Interviewer: What is the target?

Designer: A bacterial glycine cleavage system H protein. The site spans exposed strands, rich in glutamates and small polar residues, and a neighbouring helical patch.

Interviewer: The target sequence is: MSVPTDLLYSKDHEWVKKEADGKVRIGITEFAQKELGDIVFVELPEVGAELSAGDSFGSVESVKTVSELYAPVNGVVSEINDELEDSPEFVNESPYEKAWMIELESVDESAFEQLLDAAAYEKLIG

The starting binder, a nanobody, is: DVQLVESGGGLVQPGGSLRLSCAASESISGISGLAWYRQGPGEQRELVAVIHSSGRTVYADSVKGRFTISRDNAKNMVYLLMSNLRPEDTAVYYCNRGYFAPWGQGTQVTVSS

Predicted structure:
């Protein structure tokens, strides 16, 4: 499974997709879900939560571990993916499409300069 | 970086109780999920209990009904109350906030007569 070239990445294995109107969508990478195993629960923040880069925005739980989720950029949560409550397995099955986790608005565009492109992220995960 | 330090382990007899503590170096109020794990001799580390910021708790089948995880955000502490201990509970116990986060030294629990 290759690393999508149209996304940006954090060192904590979150991806960032730029959307219209300066919004972004956030989820975890194929590498991360593979390392965590079968996801059985996802905890997400409330809409309206204000996040700084590096803040926890939630967690994912598999049968063998739990992992904190970190905001790769600043912003205010404008939407959450409610489908992950009933279908946490989307994190394993479709990490880049069905399993987006939060949408942020009011993102400082300078935050993208700190993120990794696909090539840099691919080097990170080896 | 939040550091988590485990303590409270020791030697207990079968049927005994212990309370493990996990002290955080920074506030845990913003941390969504915290968990205890254990690793027995020659075994892989296994998840024991999870507590989420929502209050949701999850337990491994092997400890359900005997162990209770709790968190005290004001004290930056996570606890594992272990009751009715058995020899198979012998392990080093770790608390952690994420699969990719560094592991602490853990605290040894030994259940033996």
């Amino acid at each position: 499974m290759s690393v999508p070239t149209d996304l940006l990445y954090s060192k904590d294995h979150e991806w960032v997709k730029k959307e219209a109107d300066g919004k972004v969508r956030i989820g975890i990478t194929e590498f991360a879900q593979k390392e965590l195993g079968d996801i059985v629960f996802v905890e997400l923040p409330e809409v309206g939560a204000e996040l700084s880069a590096g803040d926890s925005f939630g967690s994912v739980e598999s049968v063998k571990t739990v992992s904190e989720l970190y905001a790769p950029v600043n912003g205010v949560v404008s939407e959450i993916n409610d489908e992950l409550e009933d279908s946490p397995e989307f994190v394993n099955e479709s990490p880049y499409e069905k399993a987006w986790m939060i949408e942020l608005e009011s993102v400082d565009e300078s935050a993208f300069e700190q993120l990794l492109d696909a090539a840099a992220y691919e080097k990170l995960i080896g | 970086d939040v550091q988590l330090v485990e303590s409270g382990g020791g030697l207990v007899q079968p049927g005994g109780s212990l309370r493990l503590s996990c002290a955080a170096s920074e506030s845990i109020s913003g941390i969504s999920g915290l968990a205890w794990y254990r690793q027995g001799p020659g075994e892989q580390r296994e998840l024991v209990a999870v507590i989420h910021s929502s209050g949701r708790t999850v337990y491994a089948d092997s400890v359900k009904g005997r162990f209770t995880i709790s968190r005290d955000n004001a004290k930056n502490m996570v606890y594992l109350l272990m009751s009715n201990l058995r020899p198979e509970d012998t392990a080093v116990y770790y608390c952690n906030r994420g699969y990719f986060a560094p592991w602490g030294q853990g605290t040894q629990v030994t259940v033996s007569s």

How should I read your answers?

Designer: Every structure and binding effect here is a computational prediction, not a measurement. Numbering runs sequentially along each chain, without an antibody scheme. Each design is compared with the baseline, the best design so far.

Interviewer: Can the R56->S design out-bind the starting baseline?

Designer: No, it is predicted to fall short. In CDR2, R56 rests against the target's F41 and forms a salt bridge with E61. Serine lacks that reach and charge, though the modelled complex is too uncertain to show what it does instead.

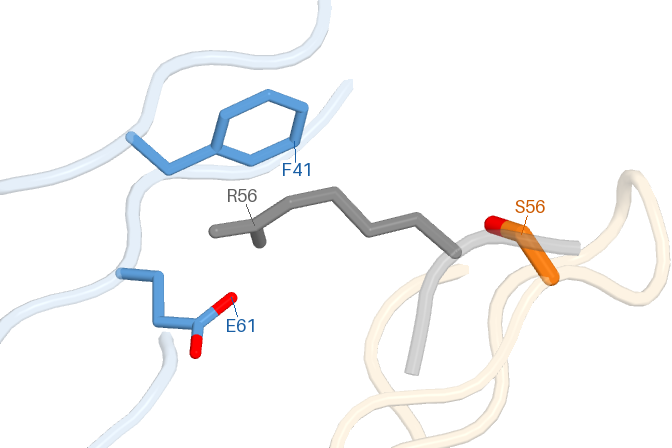
R56->S beside target F41 and E61, with the old side chain gray, the new one orange and target residues blue. Throughout, dashed lines are the polar contacts of just the one model drawn; the text goes by what most predictions agree on, which may be fewer bonds.

Interviewer: Evaluate R97->K + F100->H: better binder, worse binder, or equivalent?

Designer: A far worse binder, by prediction. In CDR3, R97 hydrogen-bonds to the target's Y70, while F100 nestles against its H13, A32, E35 and L36. Polar histidine may suit that partly hydrophobic patch poorly, but no reliable structure emerges and neither change can be singled out.

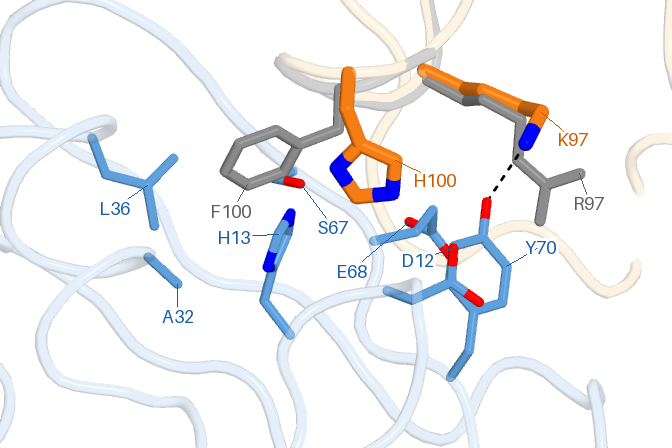
R97->K + F100->H near target H13, A32, L36 and Y70.

Interviewer: Would F100->V tighten or loosen the grip on the target?

Designer: Loosen it greatly, in the model. The binder's placement is again uncertain. Valine is hydrophobic but probably too small to cover the patch as phenylalanine does.

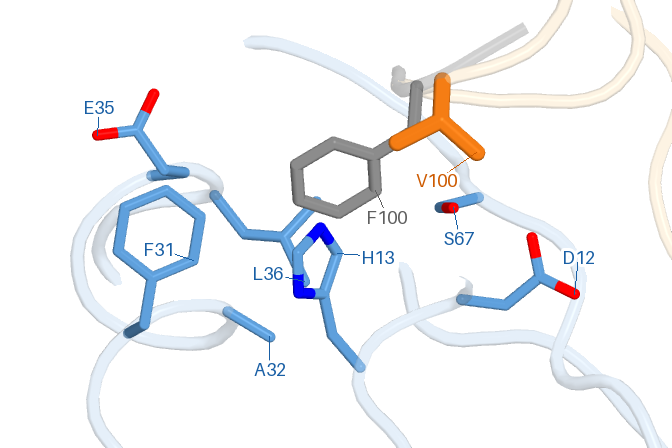
F100->V near target H13, A32, E35 and L36.

Interviewer: Is G30->P + S32->R likely to strengthen binding?

Designer: No, the predicted effect is about neutral. Both lie in CDR1, where position 30 only grazes the target either way. S32 hydrogen-bonds to target E43 and S59; arginine instead forms a salt bridge with E43 and bonds to the F57 backbone. That may offset contacts lost by the binder's H52 and S54.

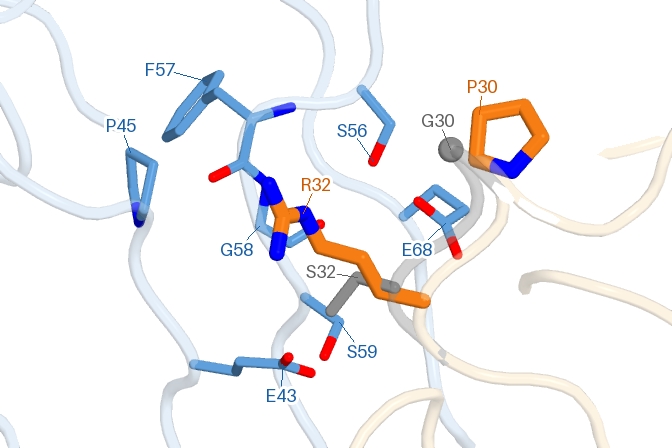
G30->P + S32->R near target E43, F57 and S59.

Interviewer: Suppose R56->Y were present. Would this become a poorer binder?

Designer: Yes, it is expected to be poorer. An aromatic ring might seem a match for the target's F41, but tyrosine keeps no stable contact, losing both that packing and the salt bridge to E61.

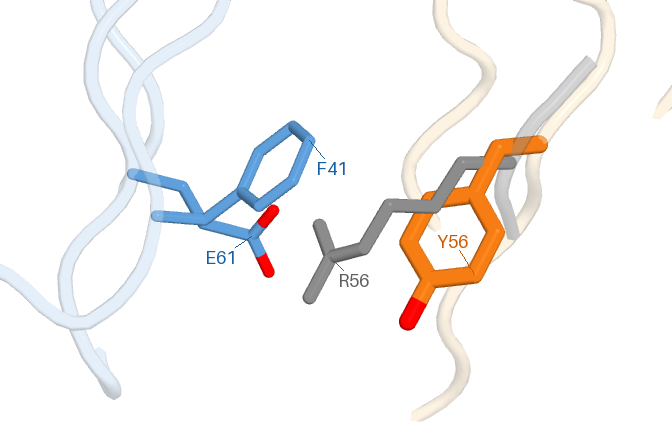
R56->Y beside target F41 and E61.

Interviewer: How does G98->Q + Y99->Q alter the interaction?

Designer: The computed interaction is diminished. In CDR3, Q98 adds packing on target S67 and Y70, where glycine makes little contact. Q99 still touches L36 and T65, but loses tyrosine's hydrogen bonds to E35 and the V66 backbone. Either change could be responsible.

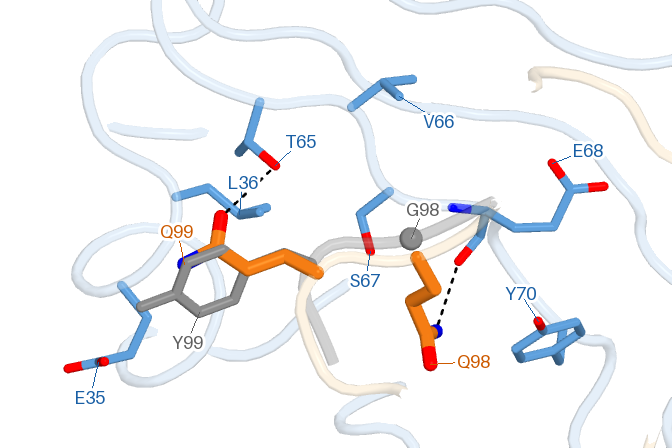
G98->Q + Y99->Q near target E35, T65, V66 and Y70.

Interviewer: Can S32->L out-bind the baseline?

Designer: No, it falls short in the prediction. Leucine lies against target F57 and G58 but cannot make serine's side-chain hydrogen bonds to E43 and S59. The binder's S54 also lets go of E43.

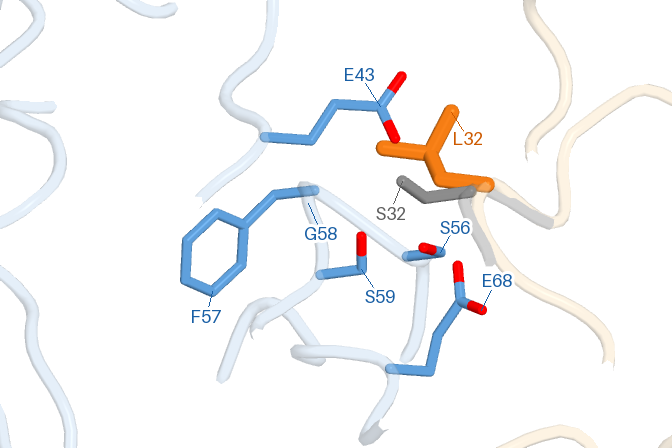
S32->L near target E43, F57, G58 and S59.

Interviewer: Is S32->A better, worse, or equivalent?

Designer: A worse binder, as modelled. Alanine keeps the packing on target G58 and the backbone bond to E68, but loses the hydroxyl's bonds. Since it adds no bulk, the missing hydrogen-bond donor is the likely cause.

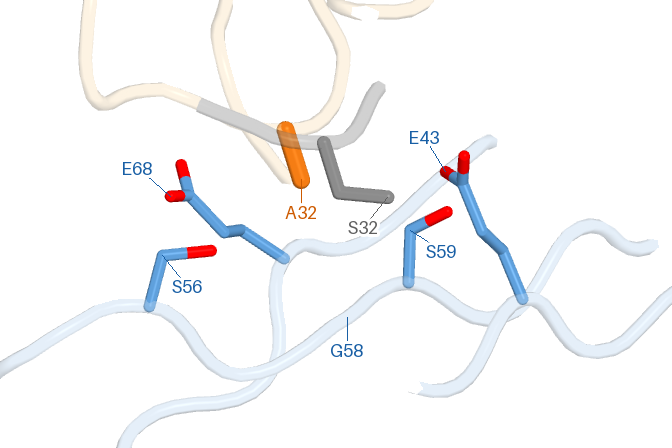
S32->A near target E43, G58, S59 and E68.

Interviewer: Would Y99->T tighten or loosen the grip?

Designer: Neither, according to the prediction. Threonine trades tyrosine's packing and its bonds to target E35 and V66 for a hydrogen bond to T65. The contacts don't explain why this costs so little. The baseline remains the starting design.

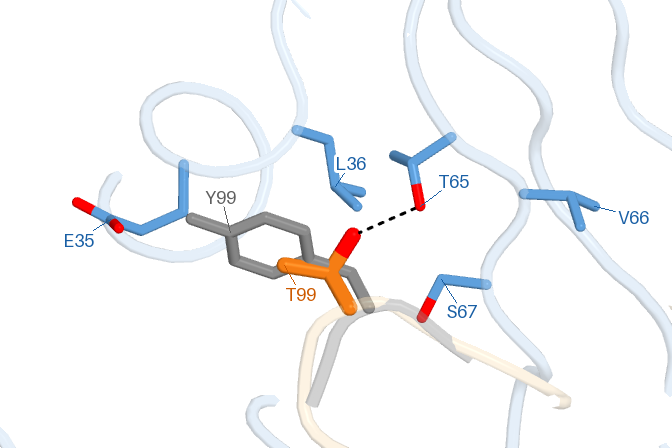
Y99->T near target E35, L36, T65 and V66.

Interviewer: Is R56->N likely to strengthen binding?

Designer: No, it is predicted to weaken it. Asparagine holds on to neither F41 nor E61 of the target. Alongside serine and tyrosine, this suggests that arginine's combination of length and charge matters here.

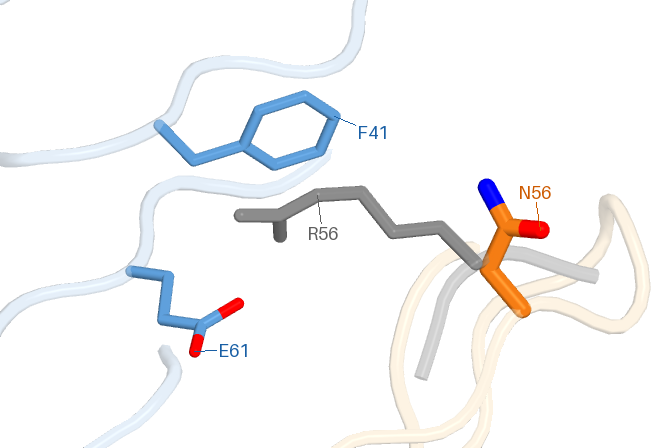
R56->N beside target F41 and E61.

Interviewer: With F100->W, would this become a poorer binder?

Designer: No, a better one, by prediction. Tryptophan meets the same target residues, H13, A32, E35 and L36, and its larger ring system probably covers them more fully. The binder's I31 and R97 also gain packing on target E68. This becomes the baseline.

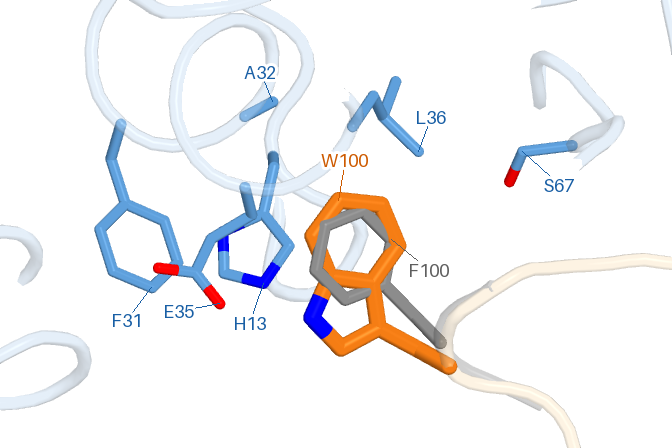
F100->W near target H13, A32, E35 and L36.

Interviewer: How does S32->E alter the interaction?

Designer: The modelled interaction is greatly diminished. Serine's bonds to target E43 and S59 vanish, and a negative charge now sits close to E43, probably repelling it. The binder's S53 loses its bond to E43 too.

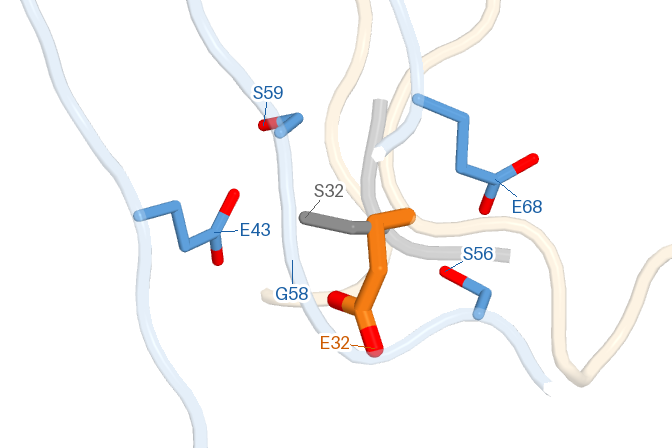
S32->E near target E43, G58, S59 and E68.

Interviewer: Can V50->P + V58->S out-bind the baseline?

Designer: Yes, the prediction says it can. In CDR2, proline keeps valine's contact with target V66 and adds E61. S58 replaces packing on E61 with a hydrogen bond, a natural match for a carboxylate. Some CDR1 contacts slip, and this design alone cannot apportion credit. Both changes join W100 in the baseline.

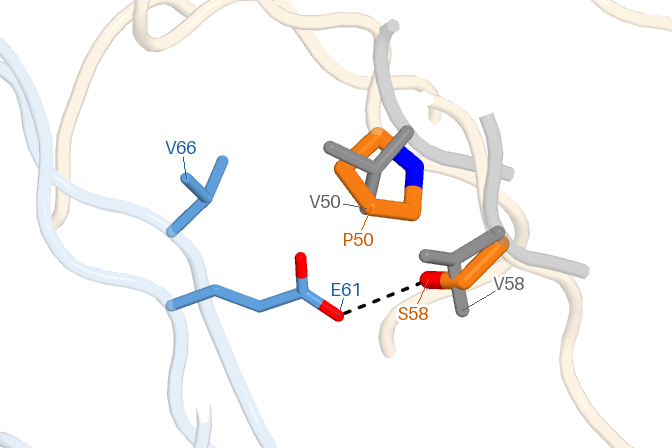
V50->P + V58->S beside target E61 and V66.

Interviewer: Evaluate H52->I + W100->K: better, worse, or equivalent?

Designer: Far worse, as computed. In CDR2, isoleucine still touches target F41 but cannot make histidine's hydrogen bonds to S59 and E61. Lysine leaves tryptophan's patch for a salt bridge with target E14 and a bond to the D12 backbone. Both losses may contribute.

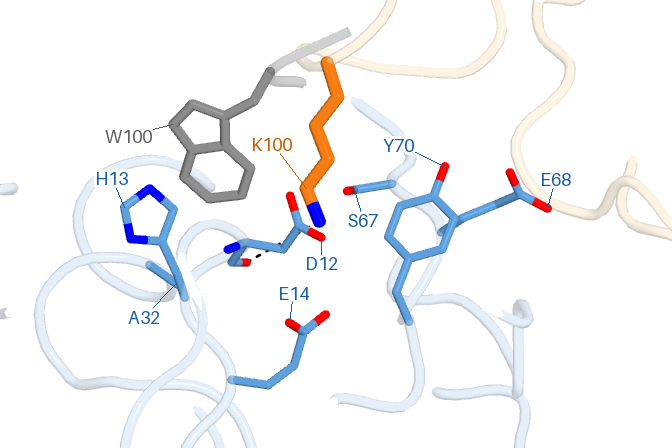
W100->K near target D12, H13, E14 and A32.

Interviewer: Would R56->I + G98->R tighten or loosen the grip?

Designer: Loosen it sharply, in the model. In this baseline R56 only packs on target F41, as does isoleucine. R98 reaches target D12, E68 and Y70, where glycine contributes little, while the binder's Y99 loses its bond to E35. These contacts don't account for so large a drop or show which change causes it.

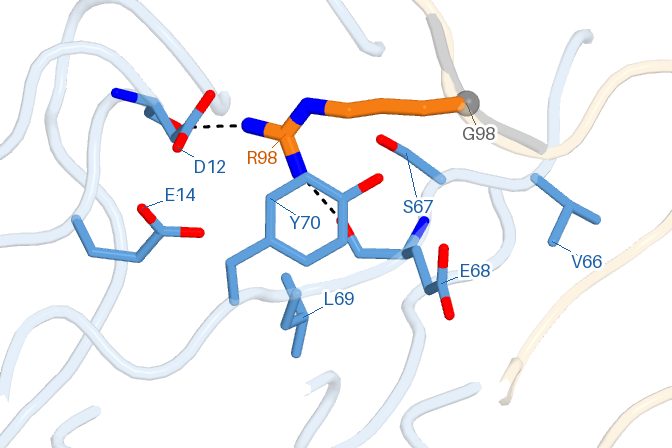
G98->R near target D12, E68 and Y70.

Interviewer: Is P50->V likely to strengthen binding?

Designer: Yes, that is the prediction, and it becomes the baseline. Valine touches target E61 and V66 just as proline does, but the binder's S32 regains contacts with S59, and G33 its backbone bond to E68. Proline may have strained the strand leading into CDR2. The earlier paired gain therefore appears to come from V58->S.

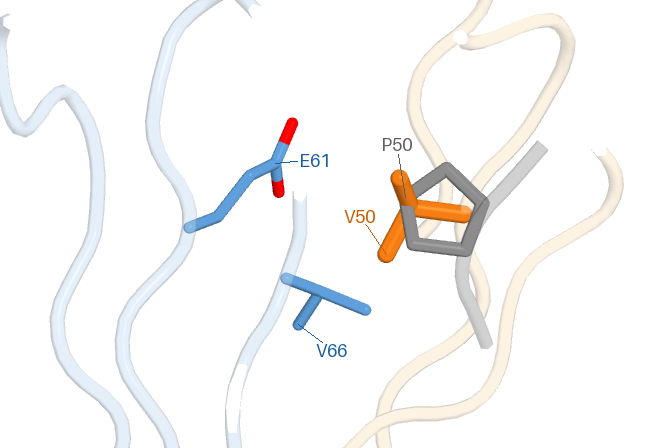
P50->V beside target E61 and V66.

Interviewer: Which design is best overall?

Designer: That last one, which differs from the start by V58->S + F100->W. It is predicted to bind far better, with a confidently modelled interface.

Its sequence is: DVQLVESGGGLVQPGGSLRLSCAASESISGISGLAWYRQGPGEQRELVAVIHSSGRTSYADSVKGRFTISRDNAKNMVYLLMSNLRPEDTAVYYCNRGYWAPWGQGTQVTVSS

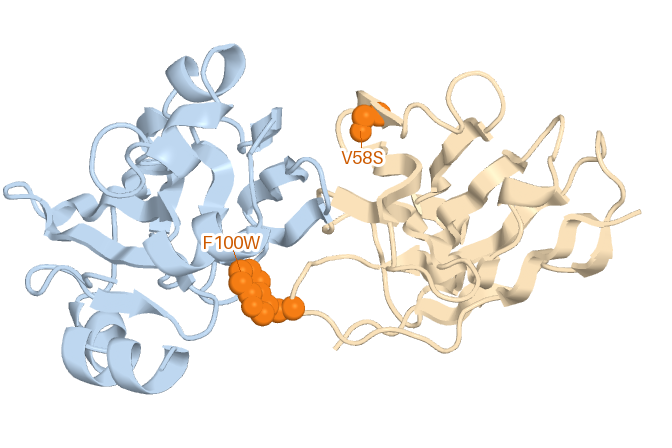
The final complex, with the target pale blue, the binder pale orange and the changed side chains as orange spheres.

Interviewer: What does this target want from a binder?

Designer: The predictions favor a large aromatic at binder position 100, best of all tryptophan, against the target's H13, A32, E35 and L36. They also favor hydrogen-bond donors facing the acidic strands: binder S32, S53 and S54 at target E43, and H52 and S58 at E61. Arginine is preferred at 56, beside target F41, and valine over proline at 50, on target V66.

The binder's framework Y37 and L47 rest on target T65, though they go untested, and R97 bonds to Y70. Position 99 touches much of the helical patch yet tolerates threonine.

The predictions argue against a nonpolar or, especially, acidic side chain at 32, a small one at 100, and replacing R56. Polar residues at 100 and larger ones at 98 also fare poorly, though they appear only in paired changes, so that warning is less certain.